# Minibinder variants against a secondary thiamine-phosphate synthase enzyme

A loop tryptophan is the most distinctive residue of this site on the secondary thiamine-phosphate synthase enzyme from the TACK group. The binder is a helical minibinder of 83 residues. All structures and binding effects described here are computed predictions, not experimental results.

Target sequence: MRYHSGRVALETGRRLEVLDVTGYVKRIVRESGIKRGLVNLWIPHTTAAITINEHDPDLWNDILTTFSRLVPIKGEYRHNSKYRWMPNEQNAHAHILSSMMKPSLTIPLEDGRLQLGSWQSILFIEMDGPRSRTVQVTLIGE

Starting binder: SEARLRRLRRELSELTAELERMYRYLVARYGERFLAVLEAGITSEEIRRIIAGGSPSFAREVRAFLAIMKRYLEVWAELQRLQ

Predicted starting complex, target first:
């Protein structure tokens, strides 16, 4: 049983943004030399998320527009009121949205390839950008 | 430059964590007296009055908090100009 770790470093540019990180994760998998096992992705952030969906910028805009309707950035939130003296912490919407999503994914690995379906991409969801972000990638297998 | 943005974003993140830790400590220790500092208007006079009304430890610790908050606001403003 082998263990390999890597990191995807991201600089997001918008308040709400979707980034496809599939290629970065595939590179780390190749570098590991592990051919069969599990790939875990961990988001060490409370205002971002990781998910699987289609690589479709129009769909991404629909997702982010829907997030803005359900949990408005400019809503009235106790978190924001408590931290009114920190303008970069006016981000309760992002905390709420991230709580409704996942901080991690585990993807099976076979024959050195992530077992993603034809329409599945690994998407990093920024909900409080611009920020420097990290995706921690851990592989366990053979 | 991207290097400068990354540095400032990292600094802002570190300052945020320190301010949140100090906030929790100061609220727990000083309660409403500390919260009054946060409610003070733009003028330094009101802040000075509140500090003067407290213990030497209160004055020292609140001044430390305000110094970190000042740096936080400077970094945040710089990022707003660059982003």
């Amino acid at each position: 049983m082998r263990y390999h770790s890597g990191r995807v470093a991201l600089e997001t540019g918008r308040r709400l943004e979707v980034l496809d990180v599939t290629g970065y994760v595939k590179r780390i998998v190749r570098e590991s030399g592990i051919k069969r096992g599990l790939v875990n992705l961990w988001i060490p952030h409370t205002t971002a998320a990781i998910t699987i969906n289609e690589h479709d910028p129009d769909l991404w805009n629909d997702i982010l527009t829907t997030f803005s309707r359900l949990v408005p950035i400019k809503g009235e939130y106790r978190h924001n009121s408590k931290y009114r003296w920190m303008p970069n912490e006016q981000n309760a919407h992002a905390h709420i949205l991230s709580s409704m999503m996942k901080p991690s994914l585990t993807i099976p690995l076979e024959d050195g390839r992530l077992q993603l379906g034809s329409w599945q991409s690994i998407l990093f969801i920024e909900m409080d950008g611009p920020r420097s972000r990290t995706v921690q990638v851990t592989l366990i297998g053979e | 430059s991207e290097a400068r943005l990354r540095r400032l974003r990292r600094e802002l993140s570190e300052l945020t964590a320190e301010l949140e830790r100090m906030y929790r400590y100061l609220v727990a220790r000083y309660g409403e007296r500390f919260l009054a500092v946060l409610e003070a208007g733009i003028t330094s006079e009101e802040i000075r009055r509140i500090i003067a009304g407290g213990s030497p430890s209160f004055a020292r610790e609140v001044r430390a908090f305000l110094a970190i908050m000042k740096r936080y606001l400077e970094v945040w403003a710089e990022l707003q100009r660059l982003q």

The target's Trp85 lies in a loop running from Arg84 to Glu89, just after a helix bearing Lys82 and Tyr83. A second target patch comprises Glu11, Thr12 and Pro130 to Ser132. Each step makes substitutions in the incumbent, the best design so far, and is compared with it.

## Step 1: L19Y, L38V and E39Q

Introduced into the incumbent, L19Y, L38V and E39Q produce a predicted loss in binding. Beforehand, the binder's Leu19 and Leu38 rest against target Trp85, and its Glu39 forms a salt bridge with target Arg84. The variant has no reliable modelled pose, and the loss cannot be assigned to any one substitution. All are dropped.

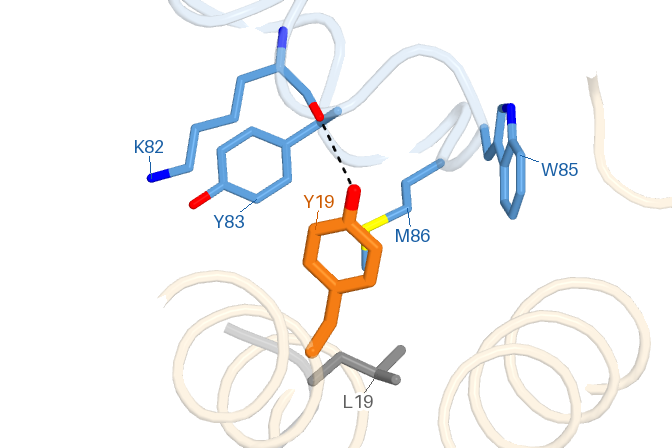
L19Y, with the old side chain gray, the new one orange, and target Lys82, Tyr83, Trp85 and Met86 blue. Throughout, dashed lines are the polar contacts of just the one model drawn; a bond that most other predictions lack is treated as absent in the text.

## Step 2: T16K

Under T16K, the interface is predicted to become much weaker. Thr16, on binder helix 1, lies against target Glu89. Lysine might seem a good partner for that acid, but the variant cannot be placed with confidence. Perhaps the space is too tight for a long side chain. Thr16 stays.

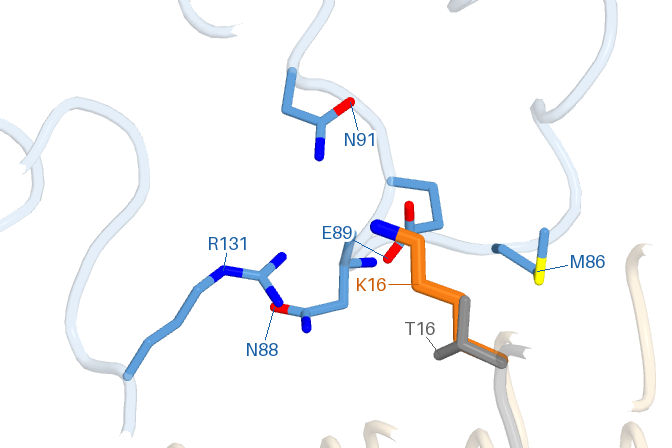
T16K laid onto the earlier design's pose, near target Met86, Asn88 and Glu89.

## Step 3: E20K

If E20K is introduced, binding is expected to improve greatly. Glu20, on binder helix 1, touches target Tyr83 and Met86 but holds a negative charge close to Glu89. Lysine keeps those contacts and forms a salt bridge with Glu89. Turning repulsion into attraction probably explains the gain, and this variant becomes the incumbent.

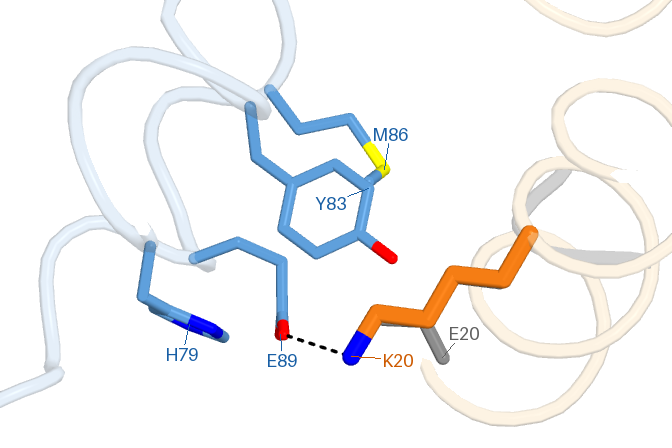
E20K among target His79, Tyr83, Met86 and Glu89.

## Step 4: E39D

With E39D, predicted binding holds steady. The shorter aspartate on binder helix 2 still makes the salt bridge to target Arg84, suggesting that the flexible arginine accommodates either acid. The incumbent keeps Glu39.

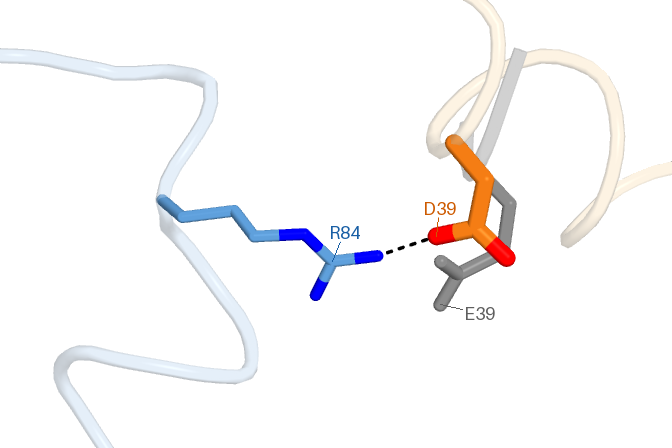
E39D beside target Arg84.

## Step 5: T16I, K20D and E39Q

The binder with T16I, K20D and E39Q is predicted to fall far short of the incumbent. No dependable pose emerges. Asp20 plausibly restores repulsion with target Glu89, but Ile16 also removes a hydroxyl near that acid, and Gln39 removes the charge that pairs with target Arg84. Their effects cannot be separated, and none is kept.

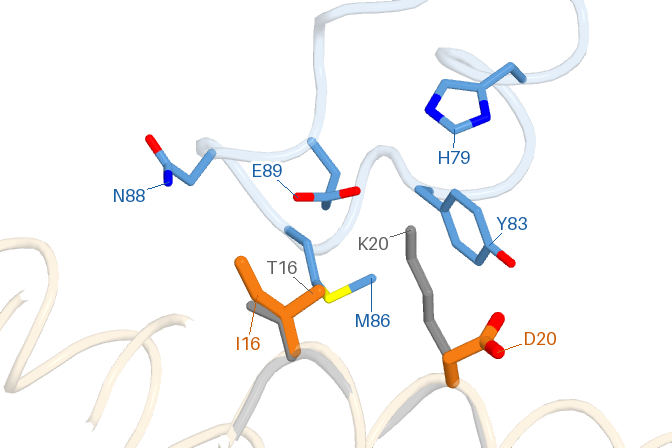
K20D and T16I laid onto the earlier design's pose, near target Tyr83, Met86, Asn88 and Glu89.

## Step 6: R6K, F65S and Q83I

Introduced together, R6K, F65S and Q83I produce a large computed loss in binding. On binder helix 4, Ser65 gives up the phenylalanine's contact with target Trp85. Lys6 only grazes target Glu11, where arginine rested, while the binder's Ile83 still meets target Pro130. Binder Leu19 also leaves Trp85, and Arg9 leaves target Pro130 and Arg131. Uncovering the tryptophan is a plausible cause, though not an isolated one. The set is discarded.

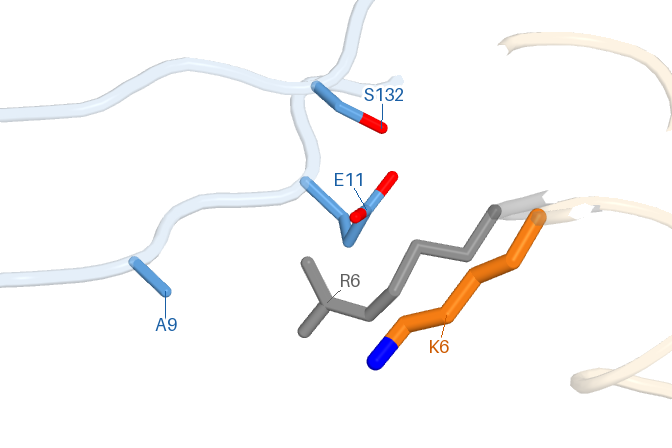
R6K near target Ala9, Glu11 and Ser132.

## Step 7: R33Q

Under R33Q, the modelled interface becomes neither stronger nor weaker. Neither side chain at this position on binder helix 2 makes lasting contact with the target, which probably explains why removing the charge matters so little. Arg33 remains.

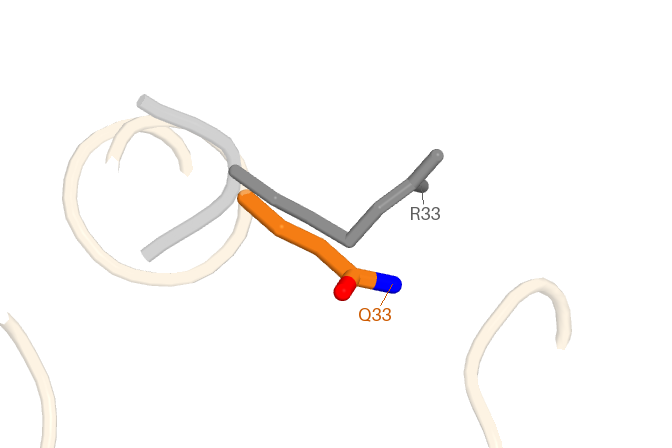
R33Q, with no target residue close enough to be drawn.

## Step 8: Y23D

If Y23D is introduced, predicted binding stays about the same. Tyr23, on binder helix 1, leans on target Lys82, Tyr83 and Trp85, whereas aspartate only brushes Lys82 and Tyr83. Binder Leu19 loses Trp85, and Lys20 loses target Met86. New contacts may compensate: the binder's Thr16 reaches Met86, its Ile42 meets Trp85, and its Leu38 gains a backbone hydrogen bond to Trp85. Tyr23 is retained.

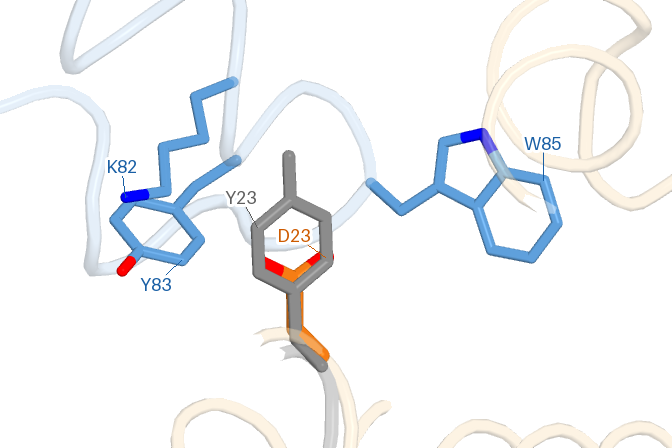
Y23D beside target Lys82, Tyr83 and Trp85.

## Step 9: L19Y

With L19Y alone, predicted binding weakens. Leu19, on binder helix 1, sits against target Trp85 and Met86, while tyrosine meets Tyr83 and Met86. Binder Tyr23 loses Trp85 and Lys20 loses Met86, although Thr16 and Leu38 gain contacts. Similar losses are tolerated in step 8, so the contacts alone do not explain the result. The larger, more polar ring may simply fit less well. Leu19 stays.

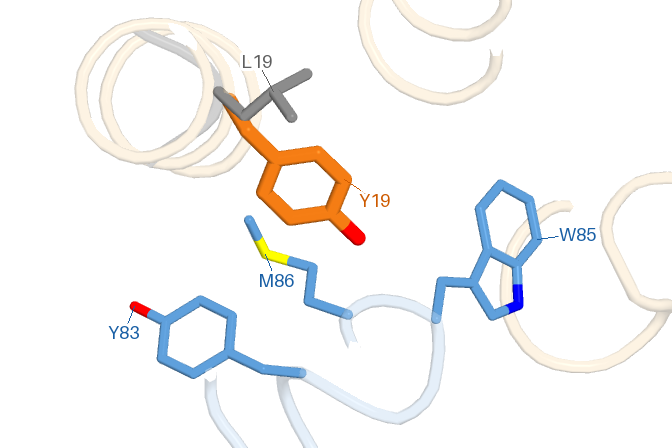
L19Y among target Tyr83, Trp85 and Met86.

## Step 10: W76Y

The binder with W76Y matches the incumbent in predicted binding. Either ring on binder helix 4 covers target Pro87 and Asn88, and the neighbouring binder Tyr72 gains packing against Asn88. A smaller aromatic appears sufficient here, but the incumbent is unchanged.

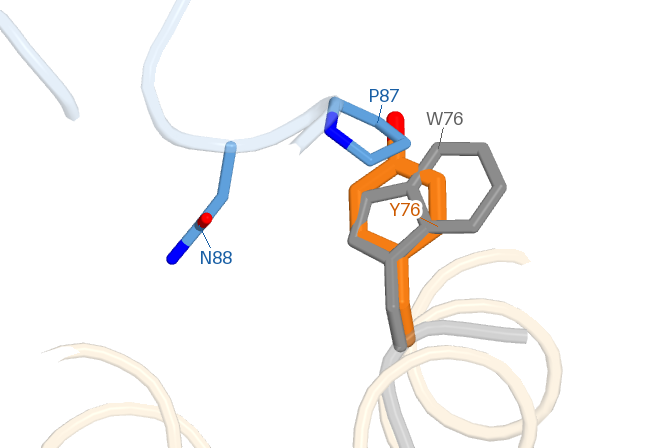
W76Y beside target Pro87 and Asn88.

## Step 11: R9V, K20H and M69K

Introduced into the incumbent, R9V, K20H and M69K produce a loss in modelled binding. Val9 cannot keep the arginine's salt bridge to target Glu11, and His20 replaces the bridge to target Glu89 with a hydrogen bond. Lys69 touches target Trp85, as methionine does. The bridge from binder Glu39 to target Arg84 also disappears. Lost charge pairing may outweigh new hydrogen bonds to target Asn88, though no single substitution can be blamed. None carries forward.

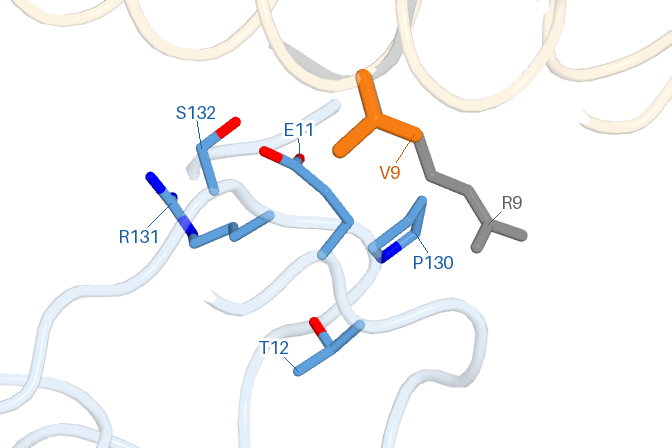
R9V, with the old binder laid onto the new pose, near target Glu11, Pro130 and Arg131.

## Step 12: K20R

Under K20R, the interface is expected to become weaker. Arginine keeps the salt bridge to target Glu89 and the contacts with Tyr83 and Met86, and adds a hydrogen bond to Tyr83. It lacks lysine's close packing against Glu89, however. Positive charge alone seems insufficient, and the slimmer lysine may fit better. Lys20 remains.

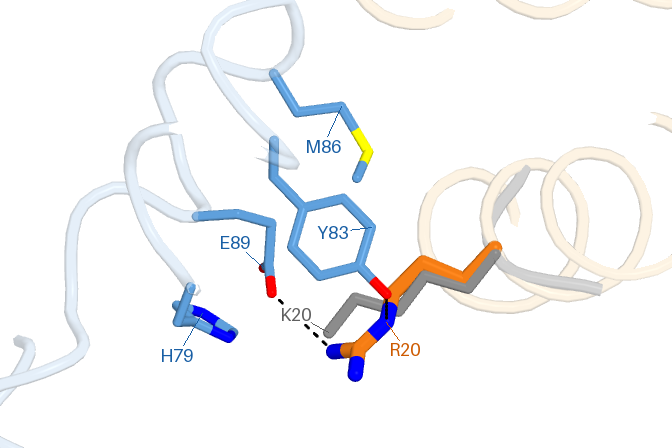
K20R among target His79, Tyr83, Met86 and Glu89.

## Step 13: R9Y

If R9Y is introduced, binding is predicted to weaken sharply. Arg9, on binder helix 1, pairs with target Glu11 and lies along Pro130, Arg131 and Ser132. Tyrosine retains only Pro130, which the binder's Gln83 no longer touches. This patch appears to need a long, positive side chain that supplies both charge pairing and packing. Arg9 is kept.

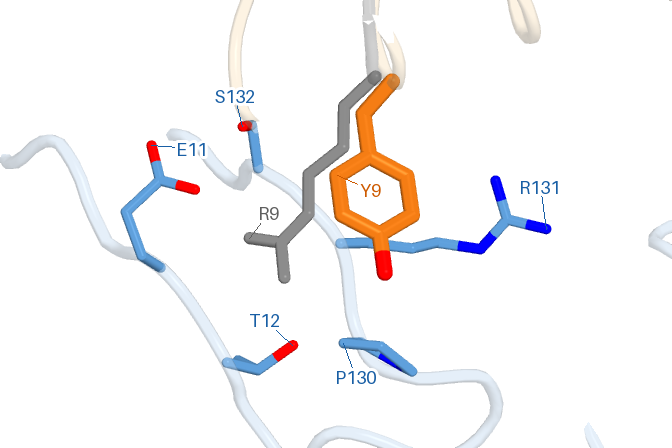
R9Y near target Glu11, Thr12, Pro130, Arg131 and Ser132.

## Step 14: R6N, L38E and Y72F

With R6N, L38E and Y72F, computed binding weakens greatly. Asn6 still touches target Glu11. Glu38 gains backbone hydrogen bonds to target Arg84 and Trp85 but puts a charge beside the indole. Phe72 stays on target Met86 and Pro87 but loses the tyrosine's hydrogen bond to the Asn88 backbone. Binder Arg9, Leu19 and Lys20 also shed contacts. The new charge or the missing hydroxyl could each contribute, and the set is dropped.

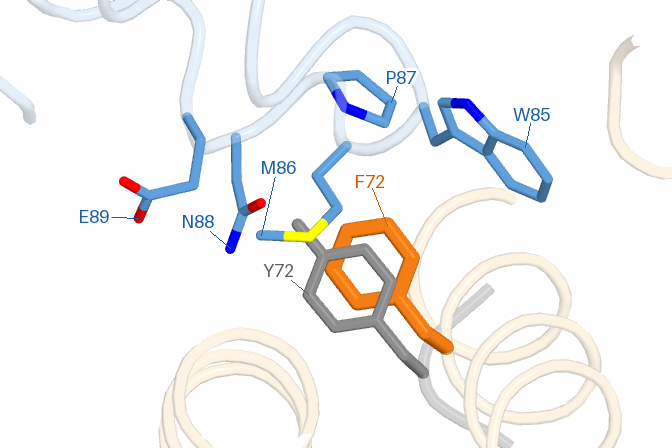
Y72F along the target loop from Trp85 to Glu89.

## Step 15: L38V

The binder with L38V is predicted to match the incumbent. Valine on binder helix 2 still reaches target Trp85, so a smaller nonpolar group seems adequate. This also makes L38V a less likely cause of the loss in step 1. The incumbent stands.

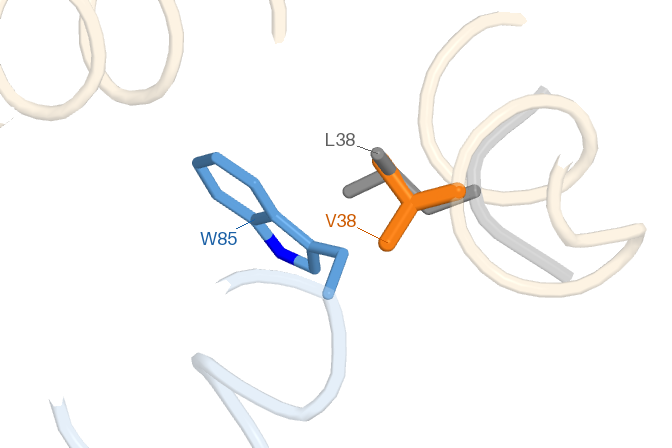
L38V beside target Trp85.

## Step 16: E2M, L38F and W76Y

Introduced into the incumbent, E2M, L38F and W76Y produce a predicted gain in binding. On binder helix 1, Met2 reaches target Glu11, whereas Glu2 has no stable contact. Phe38 stays against target Trp85 and adds a backbone hydrogen bond to Arg84, and Tyr76 keeps target Pro87 and Asn88 covered. Binder Thr16 and Tyr72 gain hydrogen bonds to Asn88, while Glu39 loses its salt bridge.

Because W76Y alone is neutral in step 10, the gain probably involves E2M, L38F or the combination. All three substitutions enter the new incumbent.

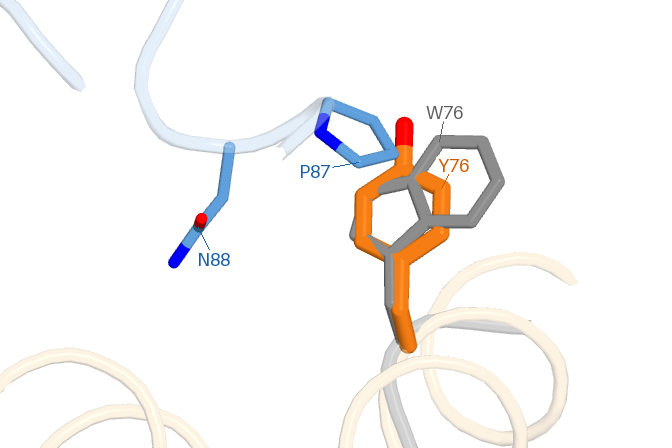
W76Y next to target Pro87 and Asn88.

## Step 17: M69Y

Under M69Y, the interface is predicted to become stronger. Met69, on binder helix 4, offers target Trp85 only packing. Tyrosine preserves that contact and adds a hydrogen bond to the Trp85 backbone, a likely source of the gain. The substitution is kept.

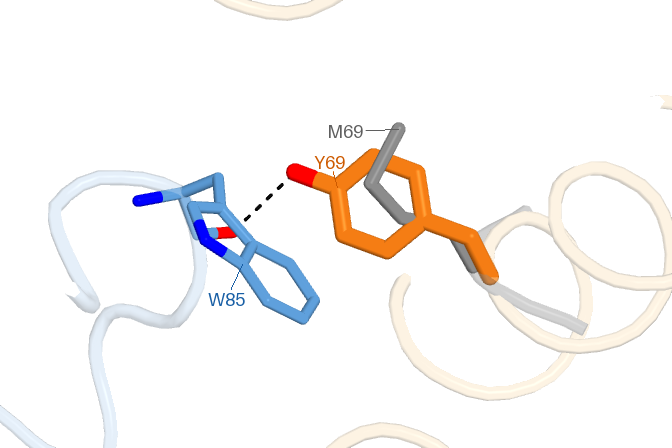
M69Y beside target Trp85.

## The best design

The best design carries E2M, E20K, L38F, M69Y and W76Y. It has a confidently modelled interface and is predicted to bind far better than the starting binder.

Final sequence: SMARLRRLRRELSELTAELKRMYRYLVARYGERFLAVFEAGITSEEIRRIIAGGSPSFAREVRAFLAIYKRYLEVYAELQRLQ

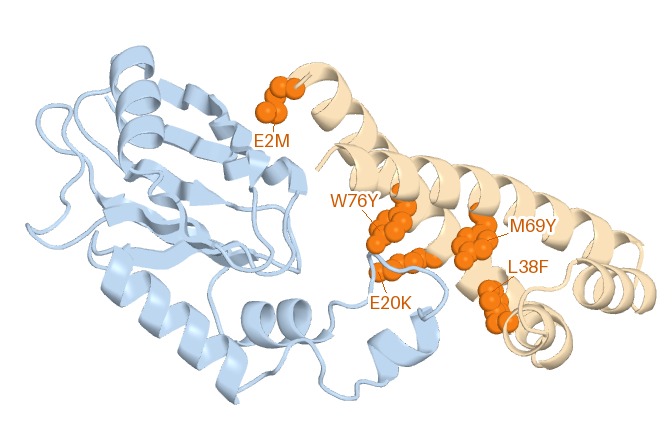
The whole final complex, with the target pale blue, the binder pale orange, and side chains that differ from the start as orange spheres.

## What this target wants from a binder

The predictions favor positive partners for the target's glutamates: binder Arg9 for Glu11 and binder Lys20 for Glu89. Around target Trp85, they favor nonpolar or aromatic side chains at binder positions 19, 38, 65 and 69, with leucine at 19 and a hydrogen-bonding tyrosine at 69. Along target Met86 to Asn88, the best design uses a small, polar Thr16 and the aromatic Tyr72 and Tyr76. The single substitutions Y23D, R33Q, L38V, E39D and W76Y are tolerated.

The predictions argue against an acid at binder position 20, where even arginine trails lysine, and against lysine at 16 or tyrosine at 9 or 19. Serine at 65, glutamate at 38 and phenylalanine at 72 also warrant caution, although that evidence comes only from combined substitutions.